# Designing a nanobody against ZapA

The starting design is a 113-residue nanobody set against a largely helical surface of the cell division protein ZapA from Poribacteria bacterium.

Target sequence: MDKKSIKVEIYGAQYTLRASDEDEMKVRKVAQLVDRIMKEIKSRTGYDSPANLAILAALNIADQLYDSQEQFEKIARRLIDNLDRVLTTTS

Starting nanobody: DVQLQASGGGSVQAGGSLRLSCVASQNVNKLLSLGWYRQVPGSQRERVALINIIRISYAGSVEGRFTISRDNAKNSIYLQMNNLKPEDSAVYYCRAALIDIYWGQGTQVTVSS

In silico complex, binder last:
């Protein structure tokens, strides 16, 4: 199965992803979804950091994946720890 | 901090309806994940309904019977609960999540057969 390089734009930055021809459309749609989510979070919250916006997008995706608060908190703690490291570099 | 004030719990017979309300101290549009969870003794808080940036979702056991909604003008989140069953009896909590997670106080829902 041959994979190719696909360029996508997410929140103003370009990324090169590897995907088969069969998966190319799905990869582009997922990139567009992440871009839309990050822009909506910016609009609602006013946060400007792309890293923080990406972490918040991941938290929202995770909140839809887990049925229990305990399962969500396990994943969210790892994501929030990354967010805290990014935030402390701005002061 | 976000303060959440939940209300609307009570006792009803099976087949009845209740509407839970939760008023937030901040603009609910700026809160990314808004939801209702419930807890019975001996178990963890389990998701009942969620509105976030991705979509609205429901626990399978309540789908078609419960509806979550929000009213940005009133900074409020609602849970309309129709066709209630005894297994819906629980303490219900509203929840908001941005970076931190905020909980309202629990409100008891009791459904008698």
């Amino acid at each position: 199965m041959d994979k190719k390089s696909i360029k996508v734009e997410i929140y103003g930055a370009q990324y090169t992803l590897r995907a088969s021809d069969e998966d190319e459309m799905k990869v582009r749609k997922v990139a567009q979804l992440v871009d839309r989510i990050m822009k909506e979070i910016k609009s609602r919250t006013g946060y400007d950091s792309p890293a923080n916006l990406a972490i918040l997008a991941a938290l929202n995706i995770a909140d839809q994946l887990y049925d229990s608060q305990e399962q969500f908190e396990k994943i969210a703690r790892r994501l929030i720890d990354n967010l805290d490291r990014v935030l402390t570099t701005t002061s | 901090d976000v303060q959440l004030q939940a209300s609307g719990g009570g006792s009803v017979q099976a087949g009845g309806s209740l509407r839970l309300s939760c008023v937030a101290s901040q603009n609910v549009n700026k809160l990314l994940s808004l939801g209702w969870y419930r807890q019975v003794p001996g178990s963890q808080r389990e998701r009942v309904a969620l509105i976030n940036i991705i979509r609205i979702s429901y626990a399978g056991s309540v789908e078609g019977r419960f509806t979550i909604s929000r009213d940005n003008a009133k900074n409020s989140i609602y849970l309309q609960m129709n066709n209630l069953k005894p297994e819906d009896s629980a303490v219900y909590y509203c929840r908001a999540a941005l970076i931190d997670i905020y909980w309202g106080q629990g409100t008891q829902v009791t459904v008698s057969s």

Numbering runs sequentially along each chain, without an antibody scheme. The nanobody's CDR1 and CDR2 loops cover a nonpolar patch around target I37 and I41 and form hydrogen bonds to target N60, D63 and Q64. Its framework runs alongside target D67 to E70, and CDR3 reaches target Y47 and F72.

All structures and binding changes here are computational predictions, with nothing measured. Each round makes substitutions in the template, the best design so far.

## Round 1: L32S/N52H

Binder L32 rests against target I41, R44, T45 and L56, while binder N52 hydrogen-bonds to target N60 and Q64. Is L32S/N52H likely to gain or lose affinity?

Result: Likely to lose a great deal. The variant has no reliable placement on the target. Serine offers less nonpolar surface and histidine changes the hydrogen-bond geometry, so either could be responsible. The template stays.

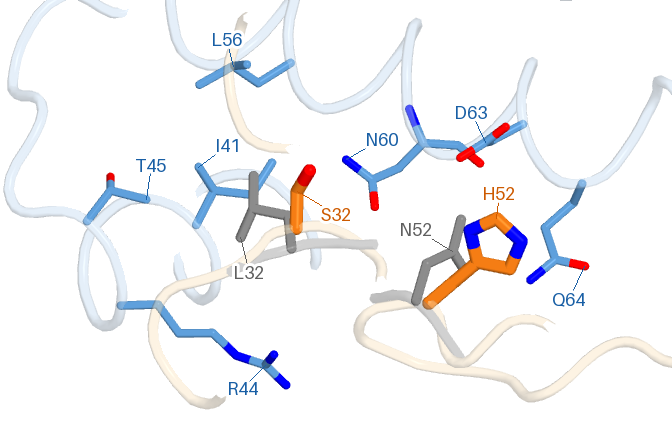
L32S/N52H is overlaid on the template's pose near target I41, L56, N60 and Q64, with old side chains gray, new ones orange and target residues blue. Here and below, any dashes link polar atoms that lie close in one sampled model; only those that persist from model to model count as bonds in the text.

## Round 2: K30R

Binder K30, in CDR1, only grazes target R44 and T45. After K30R, how well does the nanobody bind?

Result: Probably about as well as before. Arginine grazes the same pair, and trading positive side chains at the rim seems to matter little. K30 stays.

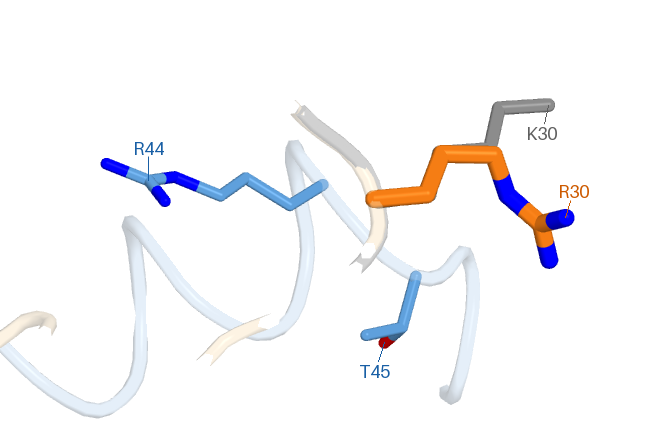
K30R is shown beside target R44 and T45.

## Round 3: A97F

Binder A97, in CDR3, makes no lasting contact with the target. Is A97F harmful or helpful to the complex?

Result: Neither; it is predicted to be roughly neutral. The ring reaches target L59, and binder L31 gains a backbone hydrogen bond to target R44. However, binder L32 and R47 lose packing against target T45 and Q64, respectively, which may cancel the gains. The template is unchanged.

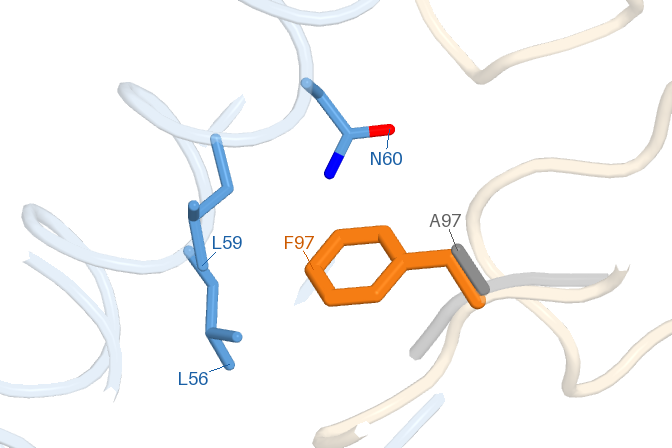
A97F is shown with target L56, L59 and N60.

## Round 4: S33K/R55Y

Binder S33 hydrogen-bonds to target D63. Binder R55 lies against target Q64 and bonds to it through its backbone. Would S33K/R55Y be an upgrade for binding?

Result: No, a large predicted downgrade, with no convincing bound arrangement. Lysine complements the charge of D63 but may be too long for serine's place, though tyrosine could also be at fault. Neither is kept.

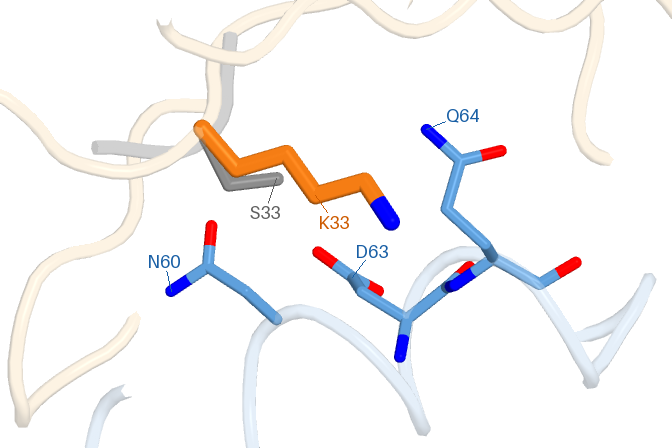
S33K is overlaid on the template's pose near target N60, D63 and Q64.

## Round 5: N52Y

Binder N52, in CDR2, hydrogen-bonds to target Q64 and the backbone of target N60. Is N52Y likely to gain or lose affinity?

Result: Likely to lose heavily. The complex becomes uncertain, perhaps because a bulky ring cannot reproduce the close bonds of a small amide. N52 stays.

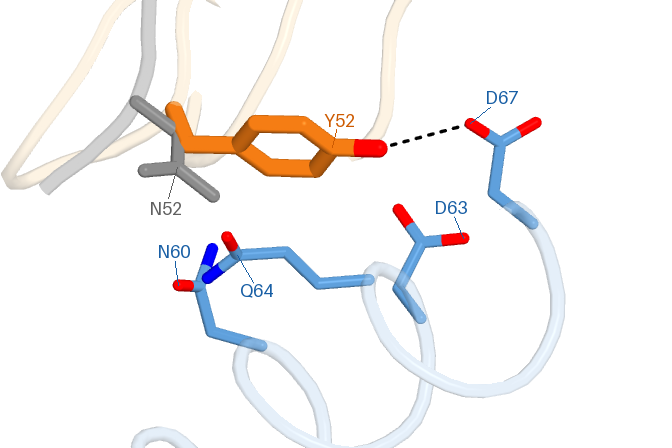
N52Y is shown with target N60, D63, Q64 and D67.

## Round 6: I99H

Binder I99, in CDR3, leans on target Y47. After I99H, how well does the nanobody bind?

Result: Probably less well than before. No dependable binding position emerges. A polar imidazole may suit this aromatic neighbor less than isoleucine does, and I99 is retained.

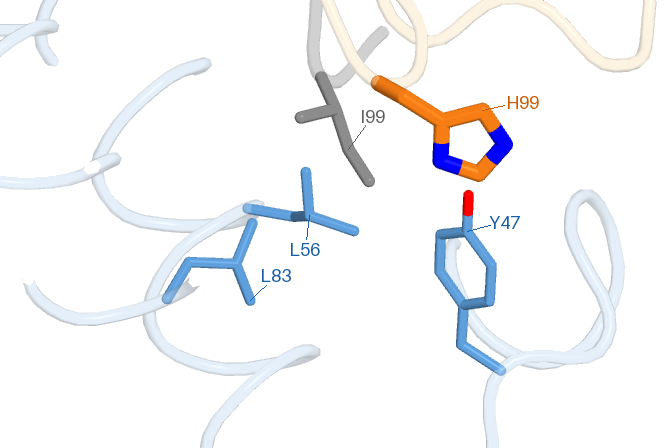
I99H is overlaid on the template's pose near target Y47, L56 and L83.

## Round 7: L50I

Binder L50, in CDR2, sits against target D63 and Q64. Is L50I harmful or helpful?

Result: Very harmful in the prediction, which finds no settled complex. Isoleucine matches leucine in size but branches nearer the backbone, so shape probably matters here. L50 stays.

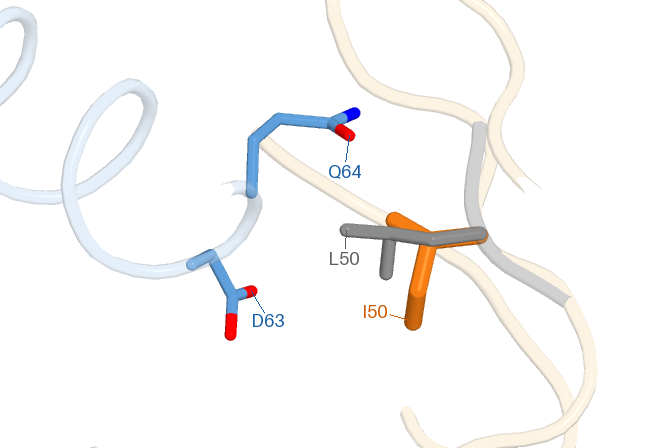
L50I is overlaid on the template's pose beside target D63 and Q64.

## Round 8: N52V

The amide of binder N52 links target N60 and Q64. Suppose valine took its place. Would N52V be an upgrade?

Result: No, a steep predicted downgrade, without a trustworthy docking position. Valine is compact but its side chain cannot hydrogen-bond. Together with N52Y, this suggests that the site needs both small size and polarity. The template stands.

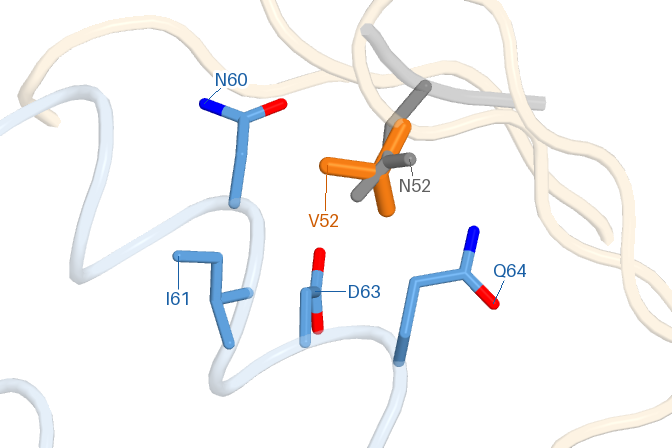
N52V is overlaid on the template's pose near target N60, I61, D63 and Q64.

## Round 9: R55Y/I101V

Binder R55 contacts target Q64, and binder I101, in CDR3, touches target F72. Is R55Y/I101V likely to gain or lose affinity?

Result: Likely to lose much of it, and the binding arrangement is unresolved. R55Y also appears in round 4, which makes it a suspect, but it is never tested alone, and the shorter valine could lose contact with F72. Both are dropped.

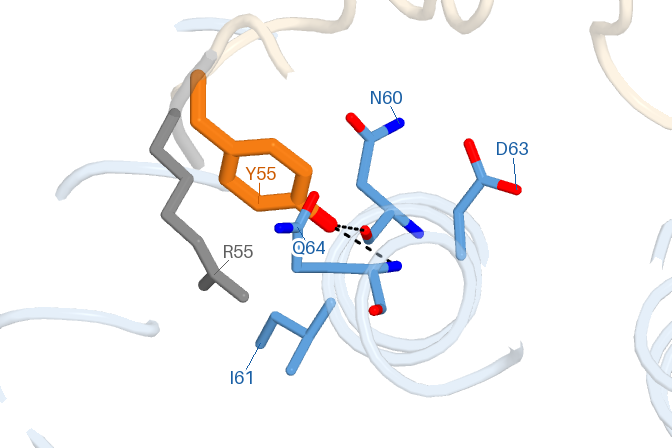
R55Y is shown with target N60, I61, D63 and Q64.

## Round 10: S57D

Binder S57, in CDR2, hydrogen-bonds to target Q64. After S57D, how well does the nanobody bind?

Result: Probably far less well, with no clear placement on ZapA. Aspartate cannot donate a hydrogen bond as serine can, and it brings negative charge toward a helix carrying target D63. Either may explain the loss. S57 stays.

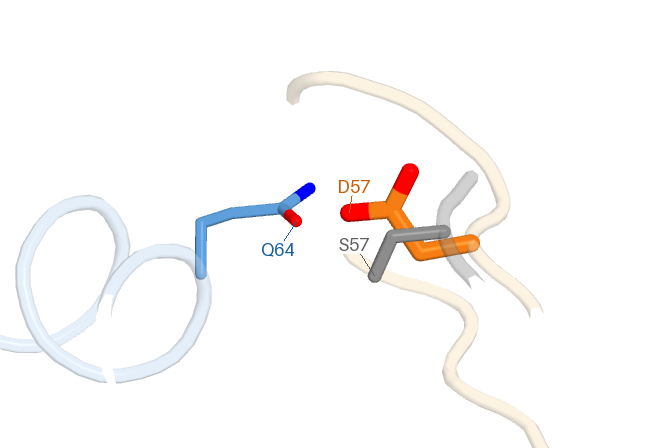
S57D is shown beside target Q64.

## Round 11: L32E/L50F

Binder L32 covers target I41, R44, T45 and L56, and binder L50 meets target D63 and Q64. Is L32E/L50F harmful or helpful?

Result: Predicted to be severely harmful, leaving no credible complex. Glutamate may put charge against nonpolar residues, and phenylalanine may crowd the helix, but their effects cannot be separated. Both leucines stay.

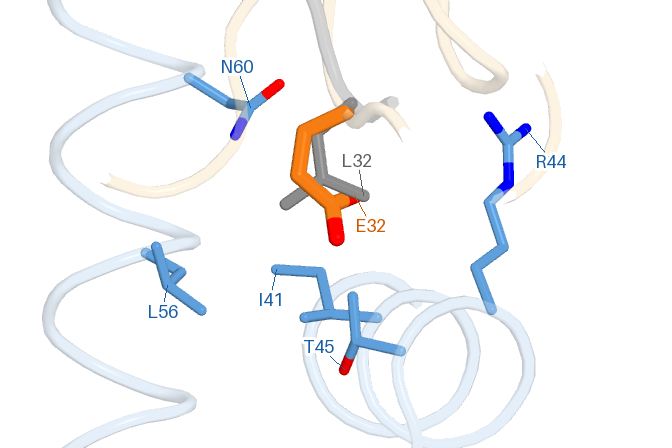
L32E is overlaid on the template's pose near target I41, R44, T45, L56 and N60.

## Round 12: I53W

Binder I53, in CDR2, nestles among target I37, E40, I41, R44 and N60. Would I53W be an upgrade?

Result: No, a major predicted downgrade. The nanobody's position becomes doubtful, plausibly because tryptophan overfills a space that isoleucine already fits. I53 is retained.

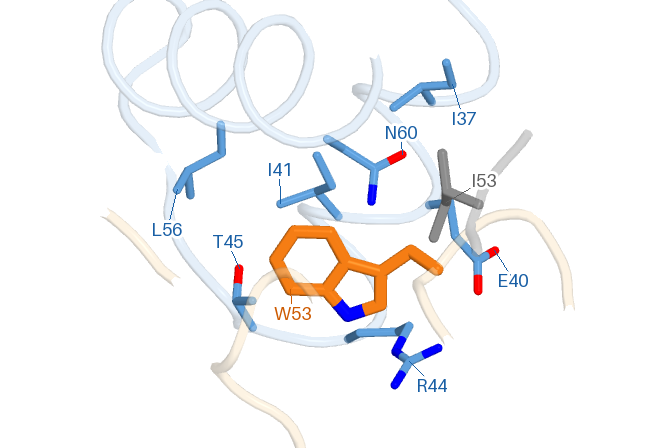
I53W is shown among target I37, E40, I41, R44 and N60.

## Round 13: A97F/L98D

In CDR3, binder A97 has no stable partner, and binder L98 only brushes target T45, Y47, L56 and L59. Is A97F/L98D likely to gain or lose affinity?

Result: Likely to gain affinity, and it becomes the template. F97 touches target L59 and F72, while D98 just skims target L56. Binder I101 gains contact with target E73, although binder R47 and N52 lose packing against target Q64 and N60, respectively.

Since A97F alone is roughly neutral, L98D appears to make the difference, at least alongside F97. Its own contacts do not explain why, but it may let the loop settle differently.

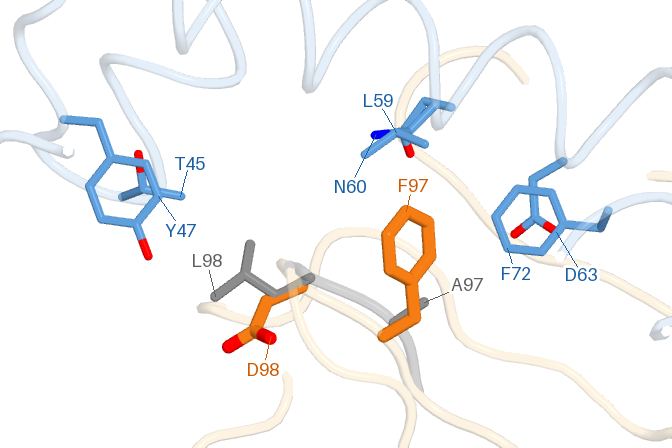
A97F/L98D is shown with target T45, Y47, L59 and F72.

## Round 14: F97V

Binder F97 now lies against target L59 and F72. After F97V, how well does the nanobody bind?

Result: Probably better than before, so V97 is carried forward with D98. Valine keeps only the F72 contact. Binder I99 and I101 gain packing on target Y47 and I80, respectively, and binder Y37 gains a hydrogen bond to target Q69. Some contacts disappear, including binder I53 with target R44. The smaller side chain may allow the rest of CDR3 to sit closer.

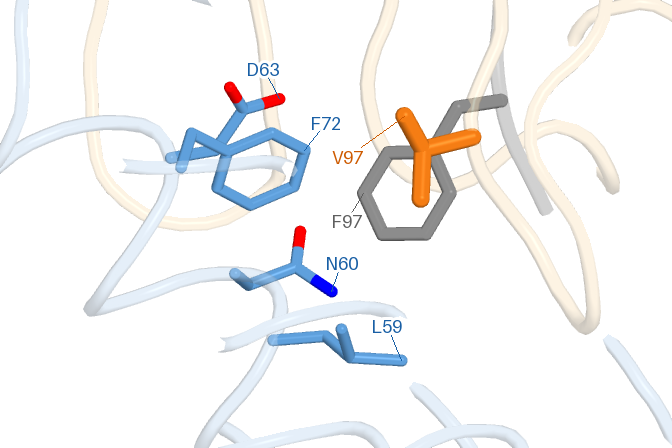
F97V is shown with target L59, N60, D63 and F72.

## Round 15: N29D/V97A

Binder N29, in CDR1, makes a backbone hydrogen bond to target R44, and binder V97 touches target F72. Is N29D/V97A harmful or helpful?

Result: Harmful, by prediction. D29 hardly reaches R44 despite their opposite charges, and A97 has no consistent partner. The framework gains contacts with target Q64 and S68, but binder Y37 loses its bond to target Q69 and binder I53 slips off target I41. Either substitution could account for the decline, and neither is kept.

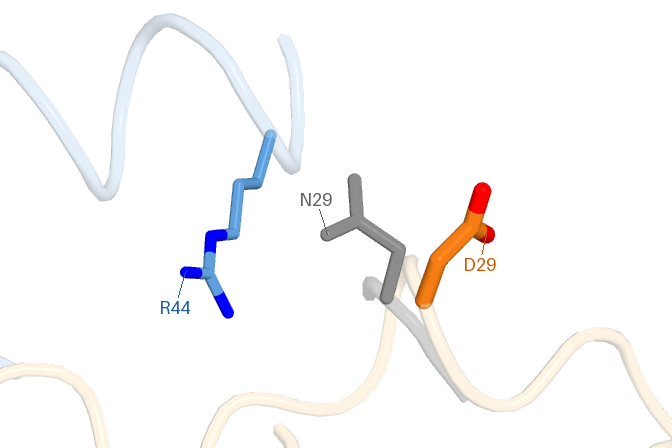
N29D is shown beside target R44.

## Round 16: N29Y

Binder N29 holds target R44 through a backbone hydrogen bond. Would N29Y be an upgrade?

Result: Yes, a predicted upgrade, and it joins the template. Tyrosine preserves that bond and also packs against R44. Aromatic rings pair well with arginine, which may explain the gain. Farther away, binder Q44 gains a bond to the backbone of target E70, while binder Y37 and R95 lose theirs to target Q69.

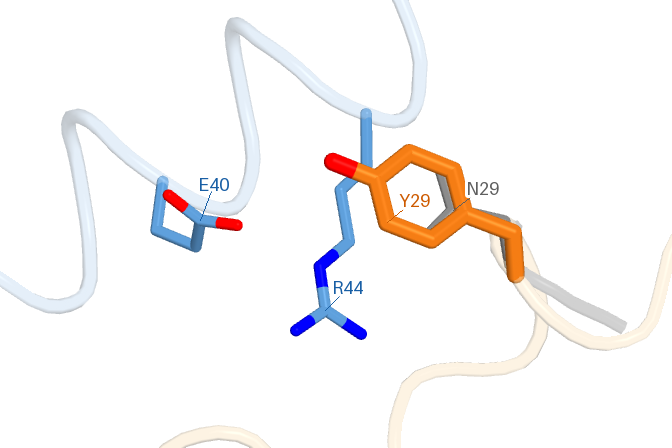
N29Y is shown with target E40 and R44.

## Round 17: K30R

Binder K30, now next to Y29, still makes only glancing contact with target R44 and T45. Is K30R likely to gain or lose affinity in this setting?

Result: Likely neither; affinity probably holds. Arginine remains just as peripheral, consistent with round 2. The template keeps K30.

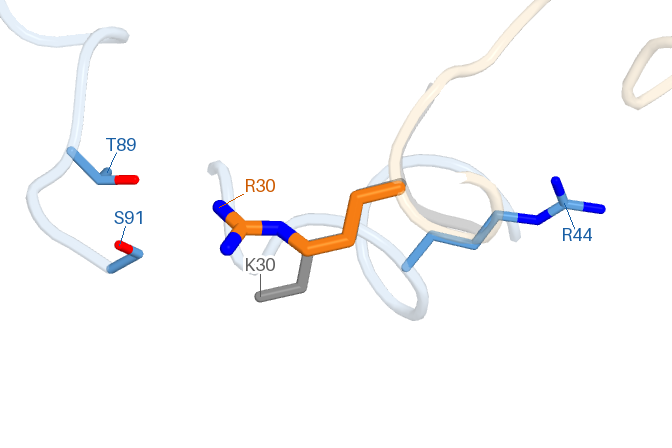
K30R is shown with target R44, T89 and S91.

## The best design

The best design comes from round 16 and differs from the start by N29Y/A97V/L98D. It is predicted to bind far better than the starting nanobody, with moderate confidence in the modelled interface.

Final sequence: DVQLQASGGGSVQAGGSLRLSCVASQNVYKLLSLGWYRQVPGSQRERVALINIIRISYAGSVEGRFTISRDNAKNSIYLQMNNLKPEDSAVYYCRAVDIDIYWGQGTQVTVSS

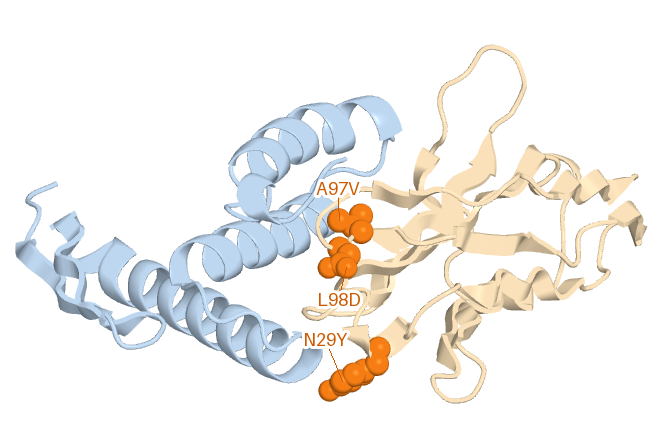
The final complex is shown with the target pale blue, the binder pale orange and the changed side chains as orange spheres.

## What this target wants

The predictions favor preserving the polar core around target N60, D63 and Q64. Binder N52 supplies a compact amide, S33 and S57 supply small hydroxyls, R95 forms a salt bridge with D63, and L50 provides a close-fitting leucine. Beside this core, binder L32, I53 and I54 cover target I37, I41, L56 and I61 with medium-sized aliphatic side chains. Framework residues 44 to 47 secure the stretch from target D67 to E70.

The predicted gains lie around this core. They favor tyrosine at binder position 29 against target R44, and valine at 97 against target F72, accompanied by aspartate at 98. The final CDR3 also uses I99 against target Y47 and L83, I101 against target F72 and I80, and D100 in a salt bridge with target R77.

The predictions argue against a bulky or nonpolar residue at binder position 52, isoleucine at 50, tryptophan at 53, aspartate at 57 and histidine at 99. Substitutions at 32, 33, 55 and 101 fare poorly too, but are tested only in pairs, so those warnings are less certain.